# Redesigning a nanobody against a Streptomyces CdiI domain protein

An arginine stands on a helix of this target, a positive charge in a patch crowded with aspartates and glutamates. The target is a CdiI immunity protein domain-containing protein from Streptomyces, and the binder is a 116-residue nanobody. Every structure here, and every shift in binding, is a computational estimate rather than a measurement.

Target sequence: MAENVQADPRFRNFFRAYLDLERGYENTGHLRRTLWSFRESYVALIRSGFEQIMSDGDFGIAEYERLTDIEFPDRETLHAYLRDMYDYLFGDAPEQPMPPG

Starting nanobody: QVQLQESGGGLVQAGGSLRLSCAASGNISSIRTMGWYRQAPGKEREFVAGIFREFTYYADSVKGRFTISRDNAKNTVYLQMNSLKPEDTAVYYCAAYQRYSTPKYWGQGTQVTVSS

A model of the two together, with the target as the first chain:
Amino acid sequence: MAENVQADPRFRNFFRAYLDLERGYENTGHLRRTLWSFRESYVALIRSGFEQIMSDGDFGIAEYERLTDIEFPDRETLHAYLRDMYDYLFGDAPEQPMPPG
Amino acid sequence: QVQLQESGGGLVQAGGSLRLSCAASGNISSIRTMGWYRQAPGKEREFVAGIFREFTYYADSVKGRFTISRDNAKNTVYLQMNSLKPEDTAVYYCAAYQRYSTPKYWGQGTQVTVSS
């Protein structure tokens, strides 16, 4: 099913709720545990949205700043952070990544 | 320490194909992402293609013409360049990085020249 998950309000709200200026820099290290506590369908939606970004998404720095109030210097830096976040949430990375200082 | 060695550059006619290779050595277990950048004379270095886990991604200017792939057994990343155009002429650099952090590890570059 080819859907634009990046536009889904639930996917976008994940960033507003958990990766905004306060939460992104606070970096409590609990986000993976928090995500996995939700229903399986929600976790799958979030995973699918990240995977779309990993495969050449249009998720740019202006859009990210609008959702999170975090300014990234360029698209490559943002997508590197999102790849690290993917590895943390769904892969084997042990620590939640930090946005740029 | 990570060392990157590119190979496969050269001169090719427009419409032709070329395959670049980038062999990684050293402390490669820390690398999360590898990719290719290019720099034409008088221009800034620009992103071309990257590979992260099973995901590949491309600059708009090369989508559908270039394919990045990886051979994990050889710690080597490839860039298959098809339908080459004179504007693809540049020095191509292999890059690798651990996490989101910059600076990247860089190769020395390999020249690609596409003649009309």

Numbering runs sequentially along each chain, without an antibody scheme. The arginine is target R83, initially contacted by binder F52 and Y57 in the CDR2 loop and Y97 in CDR3. Each step alters the baseline, meaning the best design so far.

## Step 1: Y57F/Y100F

Y57F/Y100F, compared with the baseline, is predicted to reduce affinity sharply. In the baseline, binder Y57 rests against target D56 and R83 and hydrogen-bonds to R83, while binder Y100, in CDR3, bonds through its backbone to target D84.

Phenylalanine keeps each ring but drops its hydroxyl. Lost polar interactions may matter, although a backbone bond needs no hydroxyl, and the variant has no reliable pose to inspect. The baseline stays.

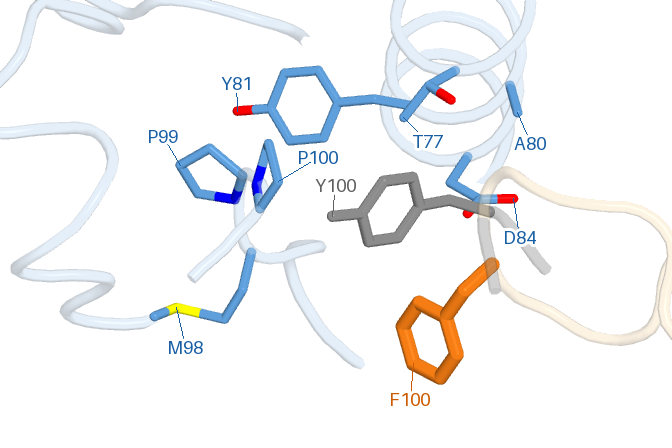
Binder Y100F overlaid on the earlier pose, with the old side chain gray, the new one orange, and target residues including A80, Y81 and D84 blue. Only one of the repeated predictions is pictured each time, with dashes for its possible hydrogen bonds; the text counts only contacts that most of the models share.

## Step 2: Y97V/R99F/Y100P

For Y97V/R99F/Y100P, predicted binding heads steeply downward. Valine cannot reproduce binder Y97's hydrogen bond to target R83, and proline at 100 constrains the backbone that bonds to target D84. Binder R99 only grazes target D84 and P94. Any of these CDR3 changes could explain why the variant cannot be placed confidently, and none is kept.

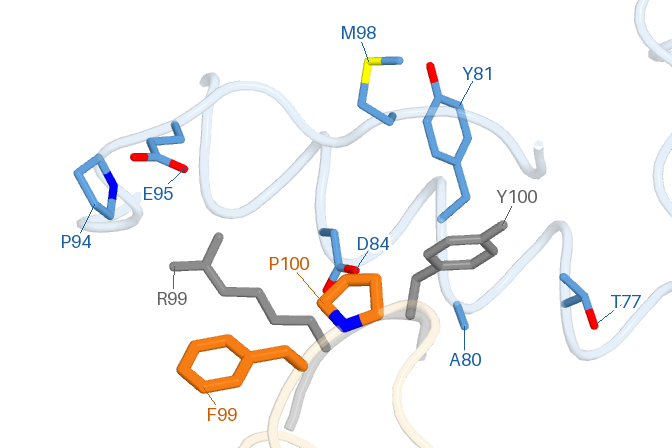
Binder Y100P and R99F on the earlier pose, with target A80, D84, P94 and E95.

## Step 3: Y57V/Y97H/R99K

The model says Y57V/Y97H/R99K greatly weakens the interface. Binder Y57 and Y97, which hydrogen-bond to target R83, both give way to shorter side chains, while lysine preserves the charge at 99. Poorer contact around R83 is a plausible cause, but no dependable complex emerges to confirm it. The changes are dropped.

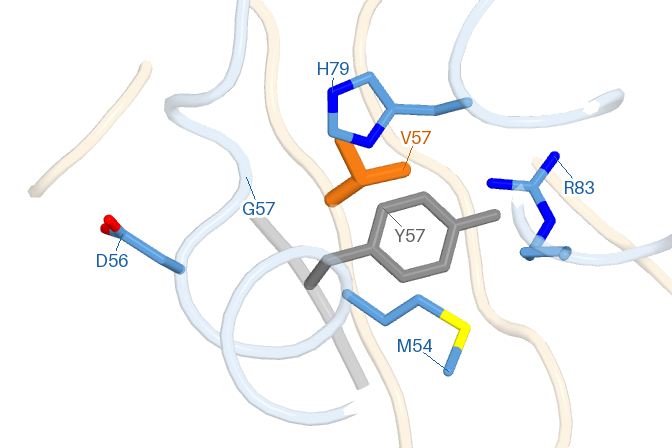
Binder Y57V with target M54, D56, H79 and R83.

## Step 4: Y58R/Y97F/Y100S

Introduced into the baseline, Y58R/Y97F/Y100S produces a large predicted loss in binding. Binder Y58, in CDR2, only brushes target D56. Phenylalanine at 97 lacks the hydroxyl to bond with target R83, and serine at 100 removes a ring near target D84. With the new pose uncertain, their effects cannot be separated, and the baseline stands.

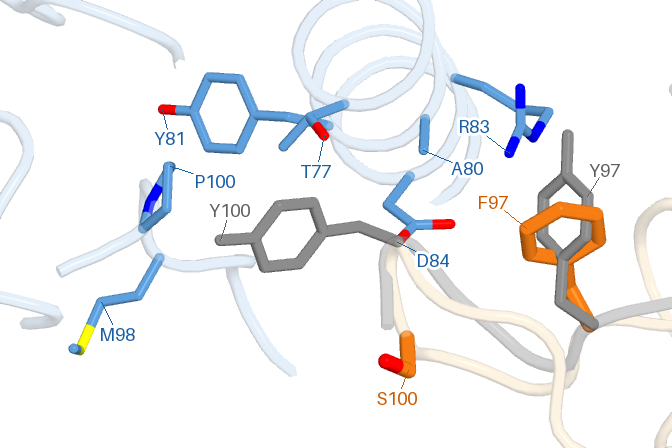
Binder Y100S and Y97F with target A80, Y81, R83 and D84.

## Step 5: R32S/Y57Q/R99N

With R32S/Y57Q/R99N, the nanobody is expected to bind far more weakly than the baseline. Binder R32, in CDR1, forms salt bridges with target D87 and D92, which serine cannot do. Removing arginines beside an acidic patch probably hurts, as may losing binder Y57's ring against target R83. The variant finds no convincing placement and is discarded.

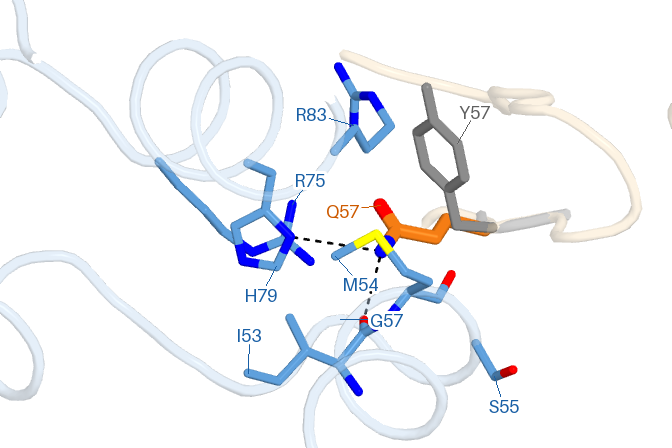
Binder Y57Q with target M54, S55, H79 and R83.

## Step 6: R32H/Y100D

R32H/Y100D is predicted to lower affinity far below the baseline's. Histidine is shorter than binder R32 and mostly uncharged, a poor substitute opposite target D87 and D92. Aspartate at 100 adds negative charge near target D84. Charge mismatch is a reasonable guess, though the new geometry is unresolved. Neither change is kept.

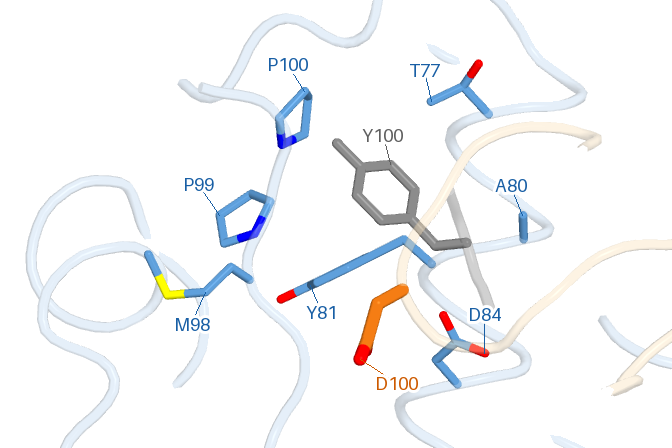
Binder Y100D on the earlier pose, with target A80, Y81 and D84.

## Step 7: F52T/Y97R/Y100L

For F52T/Y97R/Y100L, the direction of computed binding is sharply down. Binder F52 nestles against target M54, R83, Y86 and D87, a surface that small threonine is unlikely to cover. The tyrosines bonding to target R83 and D84 are replaced too, so the blame cannot be assigned. No trustworthy pose results, and the baseline holds.

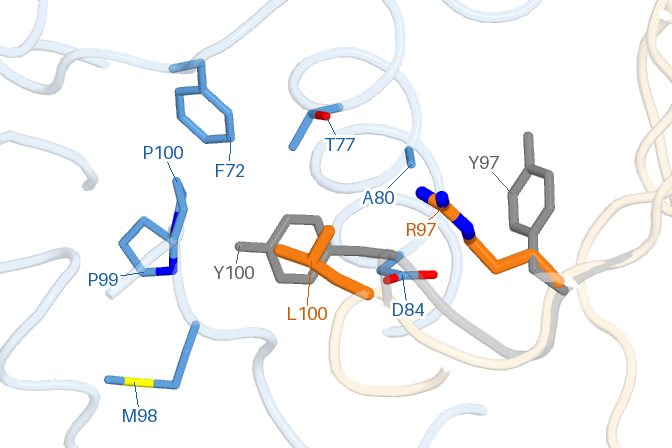
Binder Y100L and Y97R on the earlier pose, with target T77, A80 and D84.

## Step 8: R53N/T56I

According to the model, R53N/T56I weakens the interface severely. Binder R53, in CDR2, lies against target Y86 and forms a salt bridge with D87, whereas binder T56 only skims target M54, S55 and D56. Asparagine's shorter reach and missing charge seem the likelier cause, but the variant's placement is unclear. Both changes are dropped.

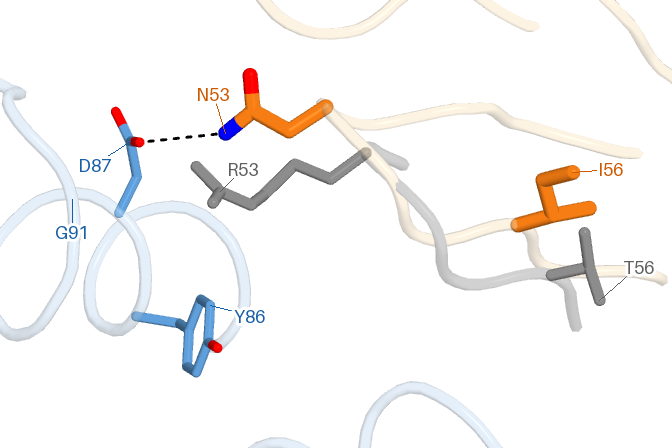
Binder R53N and T56I with target Y86, D87 and G91.

## Step 9: T33D/E54I/Y97R

Added to the baseline, T33D/E54I/Y97R produces a large predicted gain in binding. Binder T33, in CDR1, hardly reaches target R83, but aspartate there sits against it and forms a salt bridge. Binder R97 gives up the tyrosine's hydrogen bond to R83, instead contacting target A80 and pairing with D84. Binder position 54 makes no steady contact before or after.

The new charges complement the target's adjacent R83 and D84. Binder R97 also lies close to the like-charged R83, a repulsion that D33 may offset. No change is tested alone, and all three enter the baseline.

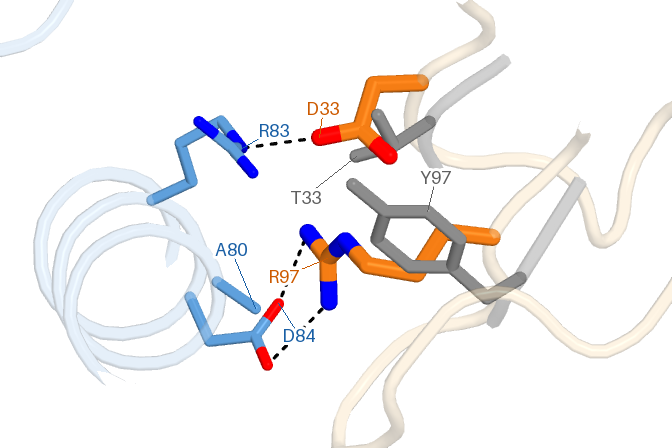
Binder Y97R and T33D with target A80, R83 and D84.

## Step 10: F52K/R99D/S101K

The F52K/R99D/S101K variant is expected to bind much more weakly than the new baseline. Lysine at 52 puts a charge where a ring meets target M54, R83 and Y86. Binder R99 now pairs with target D92 and touches A93, so aspartate there could be repelled. Binder S101, in CDR3, has only glancing contacts. These remain inferences without a settled pose, and the variant is set aside.

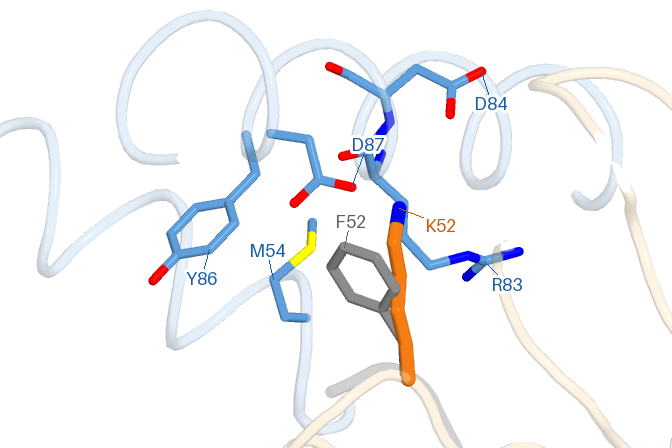
Binder F52K on the earlier pose, with target M54, R83, Y86 and D87.

## Step 11: Q98P/R99L

Q98P/R99L, compared with the baseline, is predicted to enhance affinity. Leucine at 99 surrenders the salt bridge to target D92, keeps contact with A93 and adds packing against D84. Meanwhile, binder R32 regains the salt bridges to target D87 and D92 seen in the starting design.

Perhaps the binder's arginines were competing for D92. Binder position 98 has no lasting target contact either way, though proline may stiffen CDR3. Both changes are carried forward.

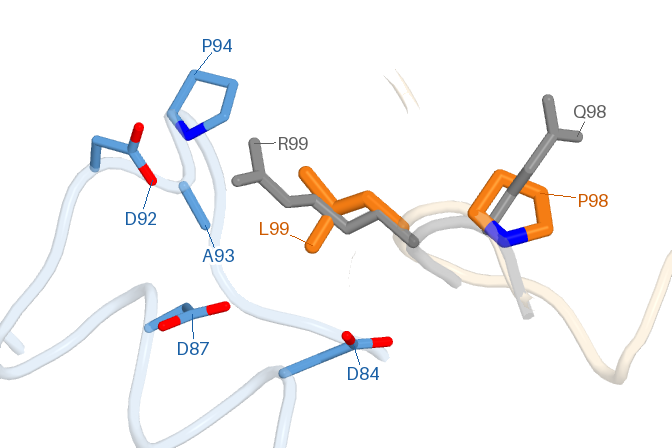
Binder R99L and Q98P with target D84, D87, D92 and A93.

## Step 12: D33Q/R53K/S101W

With D33Q/R53K/S101W, modelled binding moves strongly downward. Binder Q33 trades the salt bridge with target R83 for hydrogen bonds to D84 and the A80 backbone. Binder K53 still pairs with target D87 but leaves Y86, and binder W101 reaches target E95, Q96 and P97.

The pose shifts: binder F47 meets target E76, and binder Y100 meets target T77 and A80. Binder R97 moves away from target R83 but loses its salt bridge to D84, and binder L99 loses its packing there. The new contacts apparently cannot replace the charge pairs, and the baseline stays.

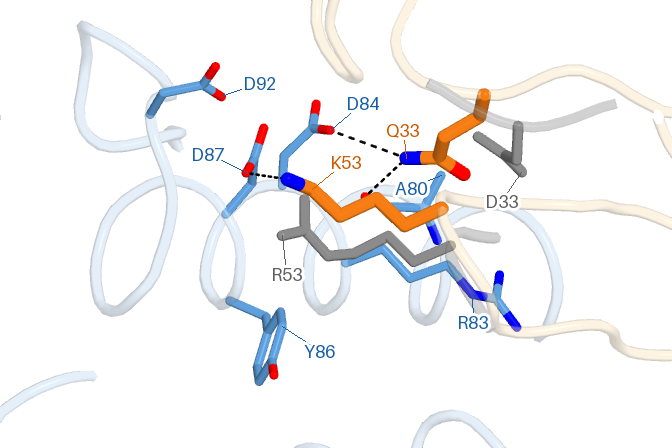
Binder D33Q and R53K with target A80, R83, D84, Y86 and D87.

## Step 13: R97V/Y100H/S101L

The model finds that R97V/Y100H/S101L greatly weakens the interface. Valine cannot keep binder R97's salt bridge to target D84. In this baseline, binder Y100 lies against target D84, E95 and P97 and hydrogen-bonds to the E95 backbone, a span histidine may be too short to cover. Leucine's role at 101 is unknown without a credible pose. Nothing is kept.

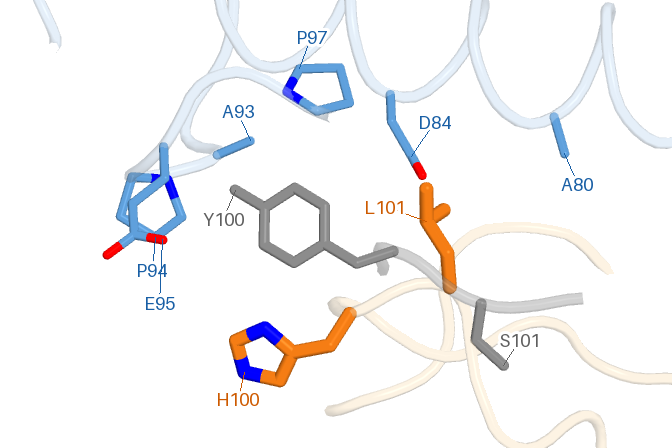
Binder Y100H and S101L on the earlier pose, with target D84, E95 and P97.

## Step 14: F52Q/Y57E

Placed in the baseline, F52Q/Y57E brings a large computed loss in binding. Both binder rings lean on target R83, and F52 also covers target M54, Y86 and D87. Glutamate could in principle pair with R83, but no well-defined complex appears, suggesting that these flexible polar groups replace aromatic packing poorly. The baseline is unchanged.

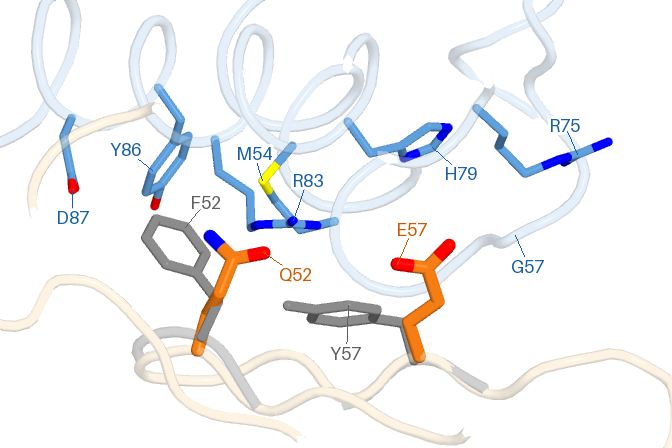
Binder F52Q and Y57E on the earlier pose, with target M54, R83, Y86 and D87.

## Step 15: D33S/Y100N

Carrying D33S/Y100N, the nanobody is predicted to bind far more weakly than the baseline. Serine removes the charge facing target R83, and asparagine removes the ring against target E95 and P97. Either loss could account for the doubtful placement, and both changes are rejected.

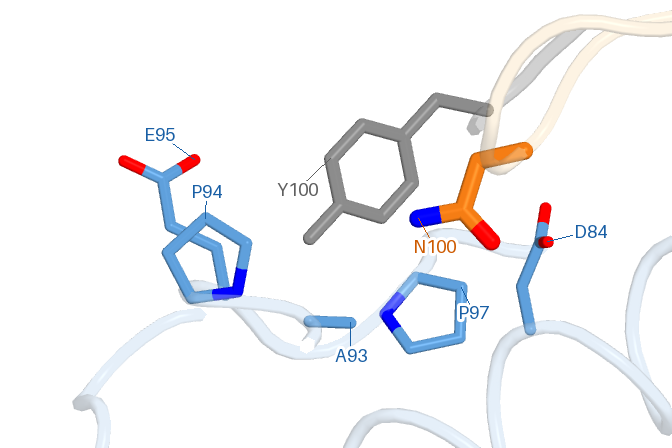
Binder Y100N on the earlier pose, with target D84, P94, E95 and P97.

## Step 16: R32T/R97I/Y100T

Relative to the baseline, R32T/R97I/Y100T is predicted to cut affinity heavily. It removes the binder arginines that pair with target D84, D87 and D92, along with the tyrosine against the target's E95 loop. Short, neutral side chains seem ill suited to this acidic surface, though their contacts cannot be established. The baseline remains.

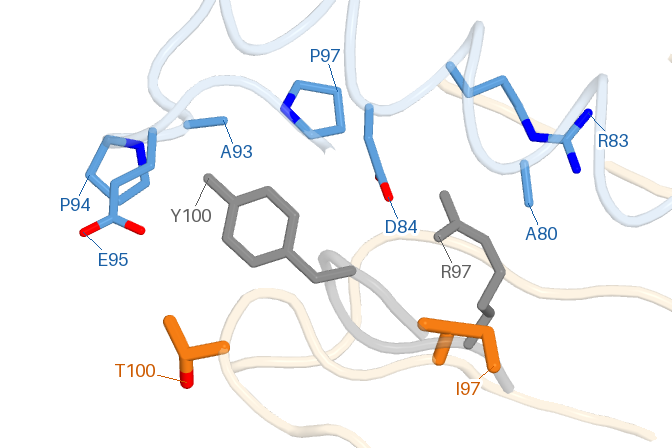
Binder Y100T and R97I on the earlier pose, with target R83, D84, E95 and P97.

## Step 17: Y57N/S101Y

For Y57N/S101Y, predicted binding points downward. Asparagine at 57 loses the packing against target R83 and only grazes target M54 and S55. Tyrosine at 101 finds no steady partner, where serine brushed target A80 and D84. Binder K104 gains a salt bridge to target E76, apparently too little to compensate. Neither change goes forward.

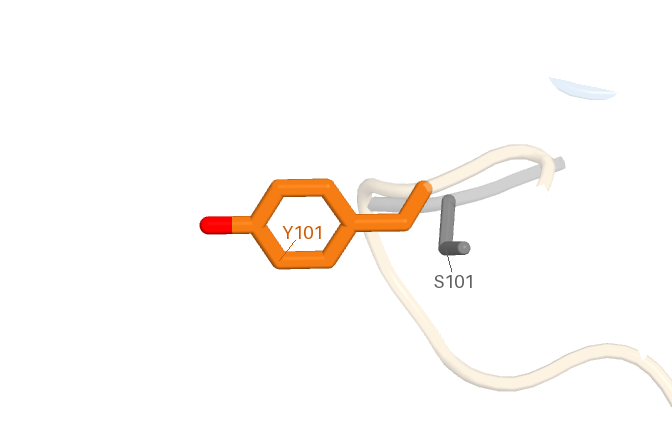
Binder S101Y, with no target residue close enough to be drawn.

## Step 18: L99I/Y100R/S101T

The model says L99I/Y100R/S101T leaves the interface much weaker. Binder I99 scarcely reaches target D84, where leucine fits against D84 and A93. Binder R100 loses the tyrosine's packing and hydrogen bonds, merely skimming target A80 and D84, and binder T101 only brushes target T77 and A80. Shape appears to matter more here than added positive charge. The baseline stands.

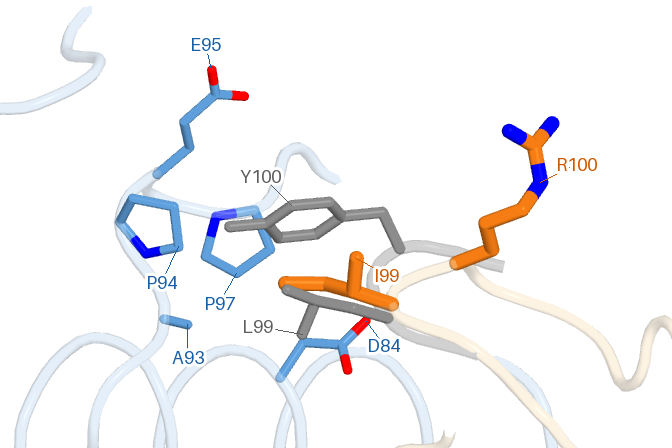
Binder Y100R and L99I with target D84, A93, E95 and P97.

## Step 19: D33S/R97V/Y100W

Introduced into the baseline, D33S/R97V/Y100W produces a large predicted loss in binding. Serine and valine remove the charges matched to target R83 and D84, and no reliable pose is found. Those losses could suffice, so it remains unclear whether tryptophan can replace binder Y100 against target E95 and P97. The changes are discarded.

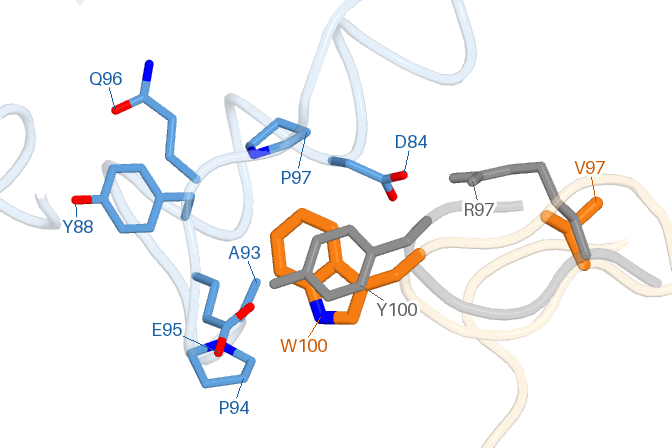
Binder Y100W and R97V on the earlier pose, with target D84, Y88, E95 and P97.

## The resulting design

The best design overall comes from step 11 and carries T33D/E54I/Y97R/Q98P/R99L. It is predicted to bind far better than the starting nanobody, and its interface is modelled with confidence.

Final sequence: QVQLQESGGGLVQAGGSLRLSCAASGNISSIRDMGWYRQAPGKEREFVAGIFRIFTYYADSVKGRFTISRDNAKNTVYLQMNSLKPEDTAVYYCAARPLYSTPKYWGQGTQVTVSS

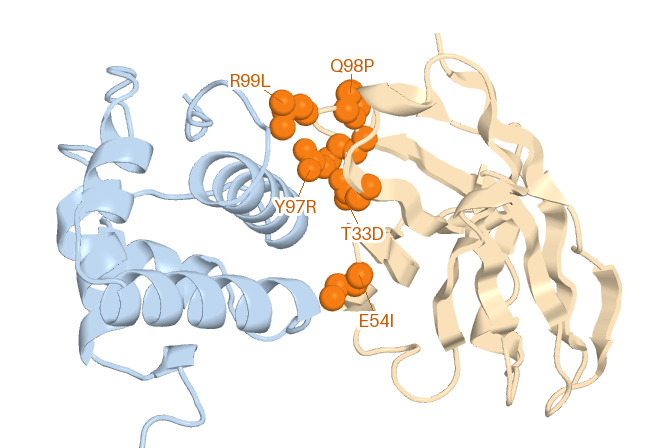
The whole final complex, with the target pale blue, the binder pale orange and side chains that differ from the start as orange spheres.

## What this target wants

The predictions favor charges matched to particular partners: binder D33 for target R83, binder R97 for target D84, binder R53 for target D87, and binder R32 for target D87 and D92.

Around those pairs, they favor aromatic and nonpolar packing. Binder F52 and F55 cover target M54 and Y86, binder Y57 flanks target R83, and the binder's framework Y37 hydrogen-bonds to target E76. In CDR3, leucine at 99, accompanied by proline at 98, fits against target D84 and A93, while tyrosine at 100 links target D84 to the E95 loop.

Because the changes come in groups, these individual roles are inferred. Still, the predictions argue against neutralizing the paired charges, replacing the rings at binder positions 52, 57 and 100 with small or charged groups, or gaining peripheral contacts at the expense of the salt bridges to target R83 and D84.